# An antibody Fv against the phage PhiH1 repressor protein

Target, phage PhiH1 repressor protein: MVERVRWMAPVDYEIMLFFDEHPILVSPRVLGANIDYDRQYVSKRCRTLSDAGLLTAVDTGLYQLTDTGRTYLEGDLDVSELEPED

Starting Fv, heavy and light chains: VH: EVQLVQSGAEVKKPGESLKISCKGSGYTFTSYGIGWVRQMPGKGLEWMGIIYPEESFTRYSPSFQGQVTISADKSITTAYLQWSSLKASDTAMYYCAREGGLRELDYWGQGTLVTVSS VL: DIVMTQTPLSSPVTLGQPASISCRSSQSLLFDYLFTNLSWLQQRPGQPPRLLIYDVSNRASGVPDRFSGSGAGTDFTLKISRVEAEDVGVYYCMQSLQNPYTFGGGTKVEIK

The predicted pose of the binder on its target:
Amino acid sequence: MVERVRWMAPVDYEIMLFFDEHPILVSPRVLGANIDYDRQYVSKRCRTLSDAGLLTAVDTGLYQLTDTGRTYLEGDLDVSELEPED
Amino acid sequence: EVQLVQSGAEVKKPGESLKISCKGSGYTFTSYGIGWVRQMPGKGLEWMGIIYPEESFTRYSPSFQGQVTISADKSITTAYLQWSSLKASDTAMYYCAREGGLRELDYWGQGTLVTVSS
Amino acid sequence: DIVMTQTPLSSPVTLGQPASISCRSSQSLLFDYLFTNLSWLQQRPGQPPRLLIYDVSNRASGVPDRFSGSGAGTDFTLKISRVEAEDVGVYYCMQSLQNPYTFGGGTKVEIK
Repeated sequence: MVERVRWMAPVDYEIMLFFDEHPILVSPRVLGANIDYDRQYVSKRCRTLSDAGLLTAVDTGLYQLTDTGRTYLEGDLDVSELEPED
Repeated sequence: EVQLVQSGAEVKKPGESLKISCKGSGYTFTSYGIGWVRQMPGKGLEWMGIIYPEESFTRYSPSFQGQVTISADKSITTAYLQWSSLKASDTAMYYCAREGGLRELDYWGQGTLVTVSS
Repeated sequence: DIVMTQTPLSSPVTLGQPASISCRSSQSLLFDYLFTNLSWLQQRPGQPPRLLIYDVSNRASGVPDRFSGSGAGTDFTLKISRVEAEDVGVYYCMQSLQNPYTFGGGTKVEIK
């Protein structure tokens, strides 16, 4: 059971679940087509998830789930690690 | 604190256009969706649709597709609901609500009463 | 569309007594293995709706612990352990698993 993170949008879970179920390199365009979200929106969210350490960019415009991302989806991550510090 | 402040009540005639607003504050506006919910007098709640302001991505309830326009202006942290030609049946209270990551509607505007009559 | 059916339509309750509201969805609201897109809203007279419970059982910020949610799959319950005067209003369940989001018909809680 995942814990709510203040900055996460619903699309972020669709993105991460896609990578958890399909261990392949995927562009935001391919992702958007598969999860029925606008590709520009998916692209922005992929960058946000990557900046948070949940995804990683492994080539121009290609992403995959990190070990941290998988740990979060499993409910095993301390979500304070995902909230910004001031 | 998170706040959604809506524009004031409107009294309109059939056929007129209208654009009502929902201004968000106290949070990063582009990080959350803003949904619109209709409540007809004495009735329950109806989902109209949502905008994700970062890329202006919208998703409409099929019942409202083509009937209204949902938009946002990121620079002033404001979402909009717009009709090109109002009908008497559009008389209702309209709420905006912020969508959290589990698709919960966690903060609501105060509502905008729209009255459409001859 | 996912149909949300609430019972009862009206729940007159003596102050300090419990209230229980049922919500049934026409299909499972489970989002993969992560969470269930079922929320409860409270609308006091003359006020906008307010989030009470999300993900079946999680209380929203500032919601008293006399409100509790339970259920799974298609059957959900909101309980108020001891009804207070401020709890008067209409309660809605809401699914946000798929577009369009849909609401139950509402349950009016009132003091008898």

All structures and effects on binding here are a prediction model's estimates, presumably reasonable but never measured.

## CDR-L1 and the target helix around Leu17

With leucine in place of light Phe31 (numbering each chain sequentially), binding is predicted to drop sharply from the start. The phenylalanine, in CDR-L1, rests against target Tyr13, Glu14 and Leu17, while the mutant cannot be placed reliably on the target. Leucine may cover this helix less well than a flat ring, and Phe31 stays.

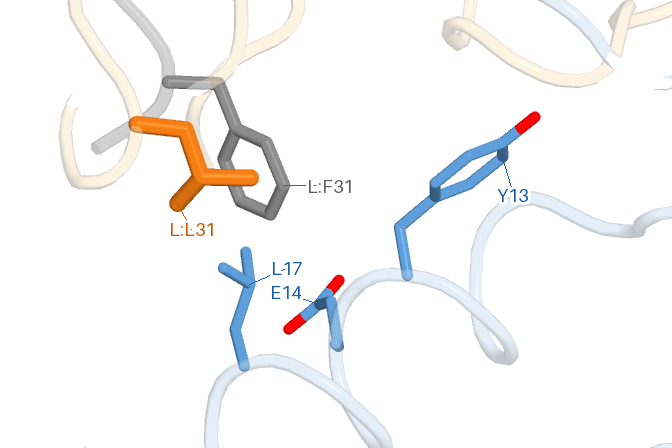
Leucine (orange) in place of light Phe31 (gray), with target Tyr13, Glu14 and Leu17 in blue. These views use one predicted model apiece and draw its polar contacts as dashes; the text follows the consensus of the predictions, so the two can differ.

Glycine in place of light Asp32 is favorable for predicted binding. The aspartate touches target Leu17 but holds a negative charge near target Glu21. Glycine only grazes Leu17, so relief of that repulsion is the likely benefit. Elsewhere, light Tyr33 settles against target Asp20, while heavy Glu55 and light Tyr54 lose packing contacts. This mutant becomes the current lead, the basis for further swaps and comparisons.

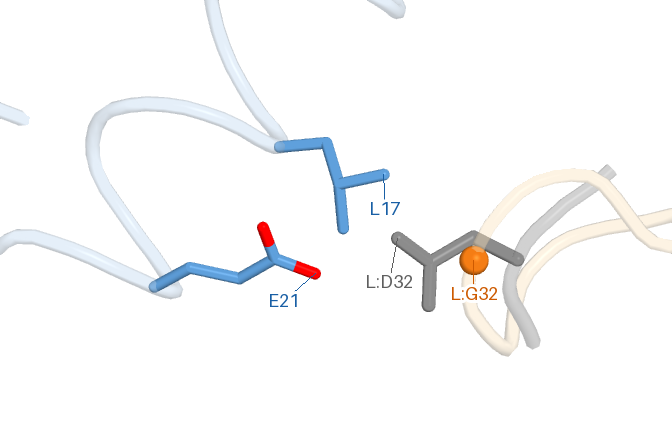
Glycine in place of light Asp32, with target Leu17 and Glu21.

Tyrosine in place of light Leu34 strongly disfavors modelled binding. The leucine nestles among target Tyr13, Leu17 and Leu73, and the mutant has no dependable bound arrangement. This hydrophobic patch probably suits a compact, nonpolar side chain, so Leu34 is kept.

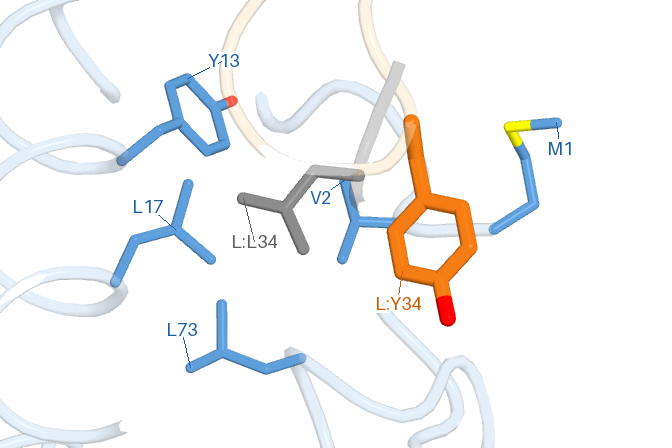
Tyrosine in place of light Leu34, with target Val2, Tyr13, Leu17 and Leu73.

## Around target Pro10 and Tyr13

For isoleucine in place of heavy Gly101, the computed call is strongly unfavorable. This CDR-H3 glycine skims target Met8, Ala9, Pro10 and Tyr13. No convincing complex emerges with isoleucine, perhaps because the loop passes too close to admit a branched side chain. Glycine stays.

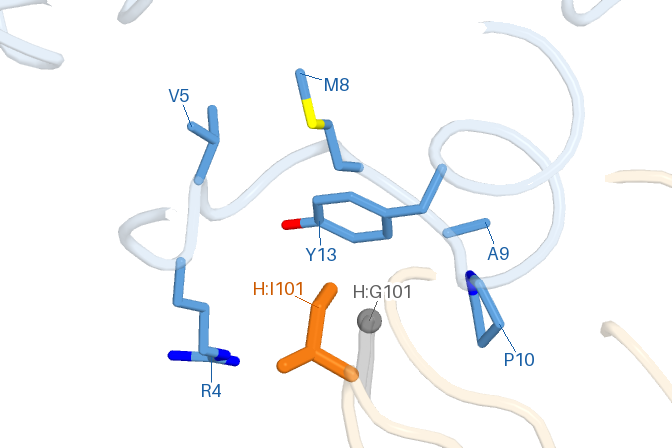
Isoleucine in place of heavy Gly101, with target Met8, Ala9, Pro10 and Tyr13.

If methionine goes in place of heavy Glu99, binding is expected to go down. Both side chains reach from CDR-H3 to target Pro10, so the contacts do not explain the loss. The current lead stands.

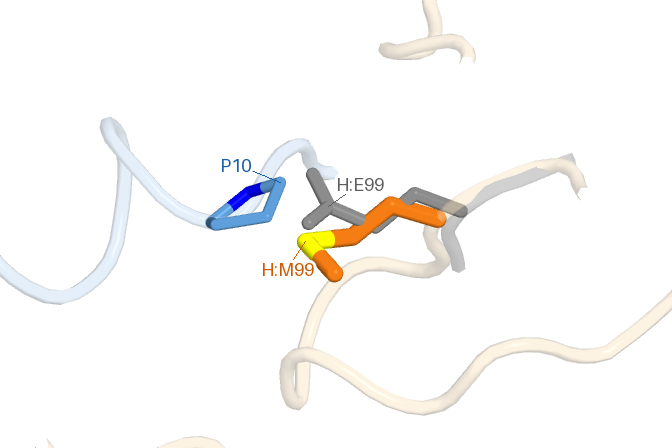
Methionine in place of heavy Glu99, with target Pro10.

Leucine in place of light Phe35 is very unfavorable for predicted binding. The CDR-L1 ring lies against target Val2 and Tyr13, and without it the binder's position becomes uncertain. Leucine may be too small to span these residues, and the swap is dropped.

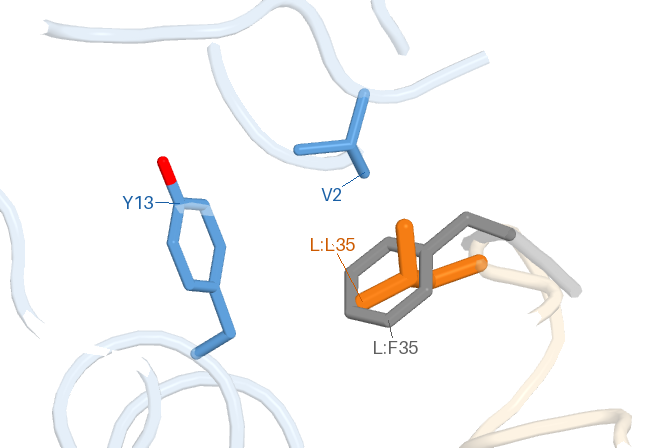
Leucine in place of light Phe35, with target Val2 and Tyr13.

Combining isoleucine in place of heavy Glu55, methionine in place of heavy Glu99 and glutamine in place of heavy Glu104 strongly disfavors modelled binding. In the current lead, Glu55 in CDR-H2 touches target Tyr41, Glu99 meets target Pro10, and Glu104 in CDR-H3 forms a salt bridge with target Arg4. The mutant yields no trustworthy complex and is set aside. Methionine already hurts alone, and neutralizing Glu104 may add to the cost, though that swap is not isolated.

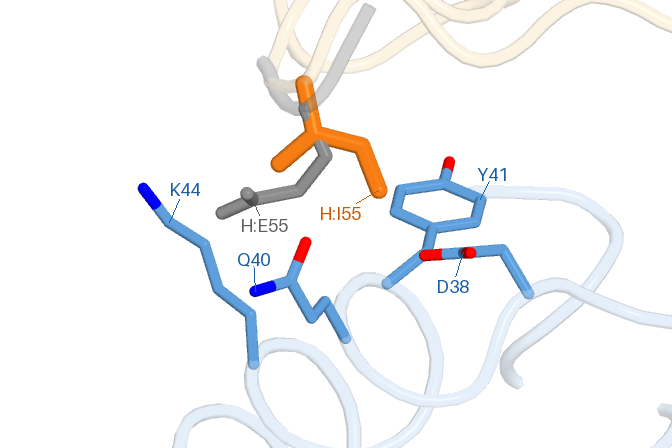
Isoleucine in place of heavy Glu55, with target Asp38, Gln40, Tyr41 and Lys44.

For serine in place of heavy Tyr32, glutamate in place of heavy Gly100 and tyrosine in place of light Phe31, the joint prediction is strongly unfavorable. Tyr32, in CDR-H1, hydrogen-bonds to the backbone of target Arg6, Gly100 brushes target Pro10, and Phe31 covers the target helix. The mutant's placement is unresolved, and a lost hydrogen bond, crowding or a buried hydroxyl could each contribute. None of the swaps is kept.

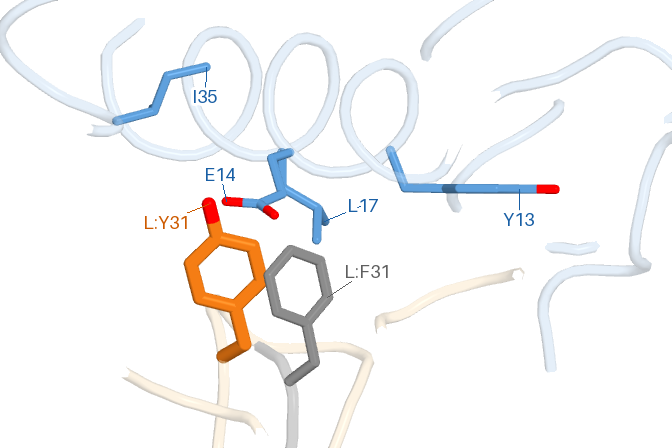
Tyrosine in place of light Phe31, with target Tyr13, Glu14, Leu17 and Ile35.

## The target patch of Val2, Arg4 and Tyr13

With tryptophan in place of heavy Leu102, predicted binding goes up. In the current lead, this CDR-H3 leucine touches only target Tyr13. Tryptophan keeps that contact, adds a hydrogen bond to it, and reaches target Val2 and Arg4. The broad ring appears to fill the patch better, and this mutant becomes the current lead.

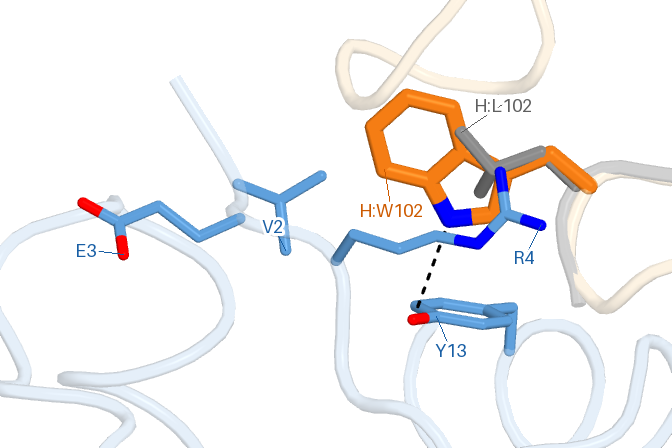
Tryptophan in place of heavy Leu102, with target Val2, Glu3, Arg4 and Tyr13.

Tyrosine in place of heavy Trp102 is highly unfavorable for computed binding. Tryptophan's contacts across the patch give way to a complex too uncertain to read. An aromatic ring alone seems insufficient, and tyrosine's hydroxyl may point where it cannot be accommodated. The swap is dropped.

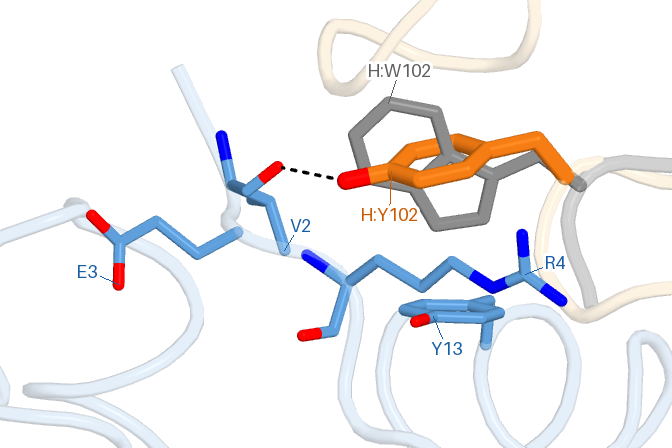
Tyrosine in place of heavy Trp102, with target Val2, Glu3, Arg4 and Tyr13.

Together, valine in place of heavy Glu55, phenylalanine in place of heavy Trp102 and arginine in place of light Gly32 favor predicted binding. Valine gives up a salt bridge to target Lys44 but lies against target Gln40, Tyr41 and Lys44. Phenylalanine covers the same residues as tryptophan, without the hydrogen bond. Arginine leans on target Leu17 and forms a salt bridge with target Glu21, offering an opposite charge where the starting aspartate offered a like one.

Elsewhere, target Arg4 gains a salt bridge with heavy Asp106 and contact with light Tyr54, but also nears the positive heavy Arg98. Light Phe31 and Tyr33 lose some packing. No swap can take sole credit, and all three pass into the current lead.

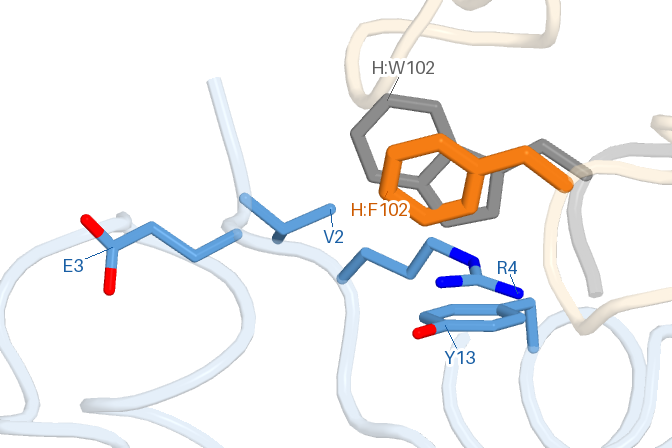
Phenylalanine in place of heavy Trp102, with target Val2, Glu3, Arg4 and Tyr13.

## The heavy chain at target Tyr37 and Arg4

For isoleucine in place of heavy Phe57, the modelled call is strongly unfavorable. This CDR-H2 ring sits against Tyr37 and Asp38 in a target loop. Isoleucine keeps Asp38 but trades Tyr37 for target Tyr41, suggesting that the aromatic contact with Tyr37 matters. Phe57 stays.

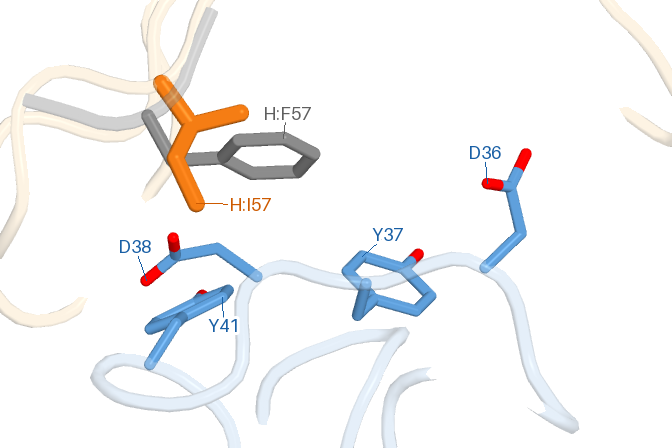
Isoleucine in place of heavy Phe57, with target Asp36, Tyr37, Asp38 and Tyr41.

If asparagine goes in place of heavy Asp106, binding is predicted to stay about flat. This CDR-H3 residue loses its salt bridge to target Arg4, but heavy Arg98 also ceases to sit near that arginine. The effects may cancel, and the current lead is unchanged.

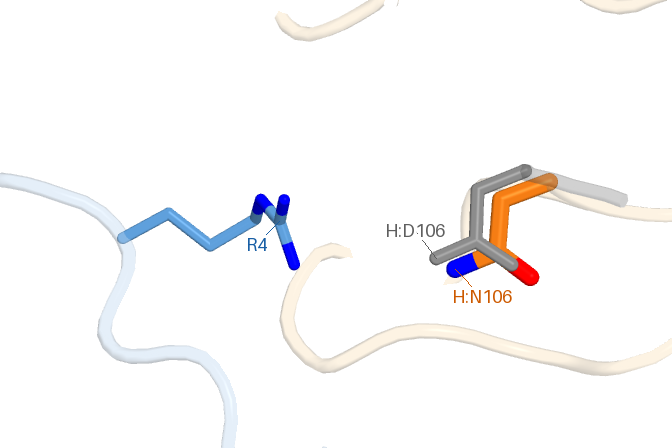
Asparagine in place of heavy Asp106, with target Arg4.

A mutant with leucine in place of heavy Phe57, isoleucine in place of heavy Arg59 and alanine in place of light Tyr33 is unfavorable for predicted binding. Leucine shifts from target Tyr37 to Tyr41. Removing Arg59, also in CDR-H2, costs its contact with Tyr37 and a hydrogen bond to the backbone of target Asp36. Alanine loses tyrosine's contact with target Leu17 and hydrogen bond to target Asp20, and only grazes target Met1. These losses cannot be separated here, and no swap is kept.

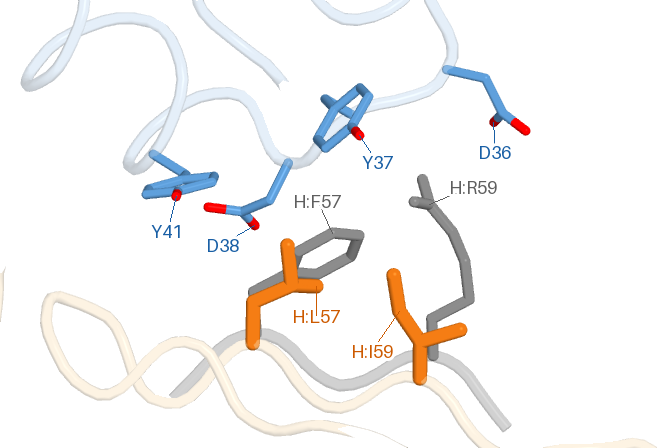
Leucine in place of heavy Phe57 and isoleucine in place of heavy Arg59, with target Asp36, Tyr37, Asp38 and Tyr41.

## CDR-L1 and the acidic residues of the target helix

Leucine in place of light Tyr33 has a roughly neutral influence on modelled binding. It too gives up target Leu17 and Asp20 for a faint touch on target Met1, so tyrosine's contacts seem to contribute little. The current lead keeps Tyr33.

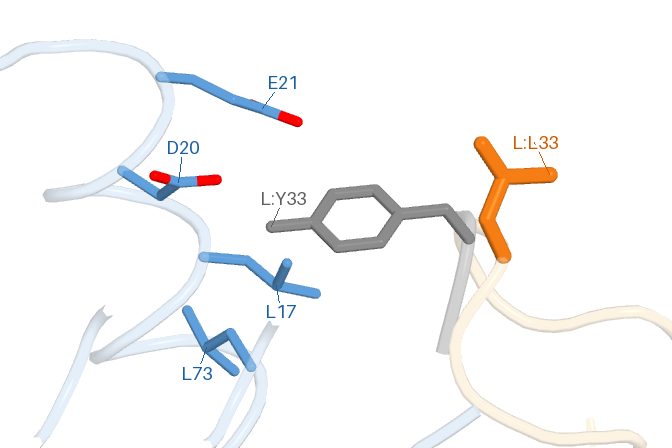
Leucine in place of light Tyr33, with target Leu17, Asp20, Glu21 and Leu73.

For lysine in place of light Arg32, the computed call is neutral. Lysine preserves both the contact with target Leu17 and the salt bridge with target Glu21, so either long, positive side chain appears to serve. Arginine stays.

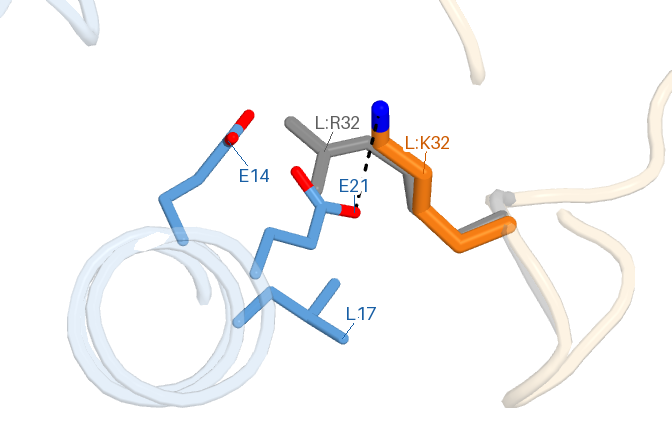
Lysine in place of light Arg32, with target Glu14, Leu17 and Glu21.

With leucine in place of heavy Arg59, histidine in place of light Phe31 and asparagine in place of light Leu34, predicted binding falls steeply. Histidine still meets target Glu14 and Leu17 and adds a hydrogen bond to Glu14, but the other new residues make no lasting contact. Arg59's hold on the target loop disappears, as do Leu34's hydrophobic contacts and its backbone hydrogen bond to target Val2. Those losses plausibly dominate, though no swap is isolated. The current lead stands.

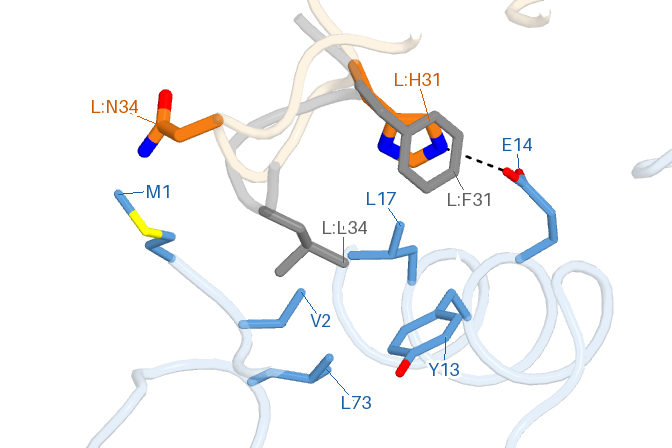
Asparagine in place of light Leu34 and histidine in place of light Phe31, with target Val2, Tyr13, Glu14, Leu17 and Leu73.

## The whole interface

The best design carries valine in place of heavy Glu55, phenylalanine in place of heavy Leu102 and arginine in place of light Asp32. Its predicted binding ranks far above the start, with moderate confidence in the modelled interface.

Its sequence: VH: EVQLVQSGAEVKKPGESLKISCKGSGYTFTSYGIGWVRQMPGKGLEWMGIIYPEVSFTRYSPSFQGQVTISADKSITTAYLQWSSLKASDTAMYYCAREGGFRELDYWGQGTLVTVSS VL: DIVMTQTPLSSPVTLGQPASISCRSSQSLLFRYLFTNLSWLQQRPGQPPRLLIYDVSNRASGVPDRFSGSGAGTDFTLKISRVEAEDVGVYYCMQSLQNPYTFGGGTKVEIK

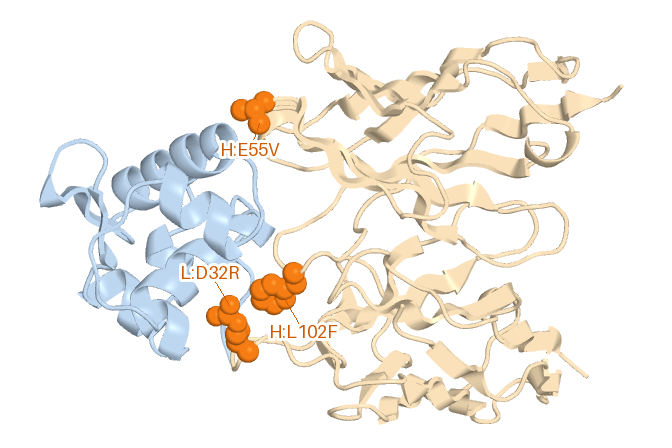
The whole final complex, with the target pale blue, the binder pale orange and side chains that differ from the start as orange spheres.

The predictions favor nonpolar cover over target Val2, Tyr13, Leu17 and Leu73: phenylalanine at light 31 and 35, leucine at light 34, and tryptophan or phenylalanine at heavy 102. Near target Glu21, they favor removing the negative charge at light 32, where arginine and lysine fare alike. They also favor keeping heavy Phe57 against target Tyr37, along with heavy Gly101 and Glu99. Support for heavy Tyr32, Val55, Arg59 and Glu104 is less direct, since it comes from combined swaps.

Light Tyr33 tolerates leucine, and heavy Asp106 tolerates asparagine. The predictions argue against trading the starting interface phenylalanines for aliphatic side chains, adding bulk at heavy 101, or putting tyrosine at light 34 or heavy 102.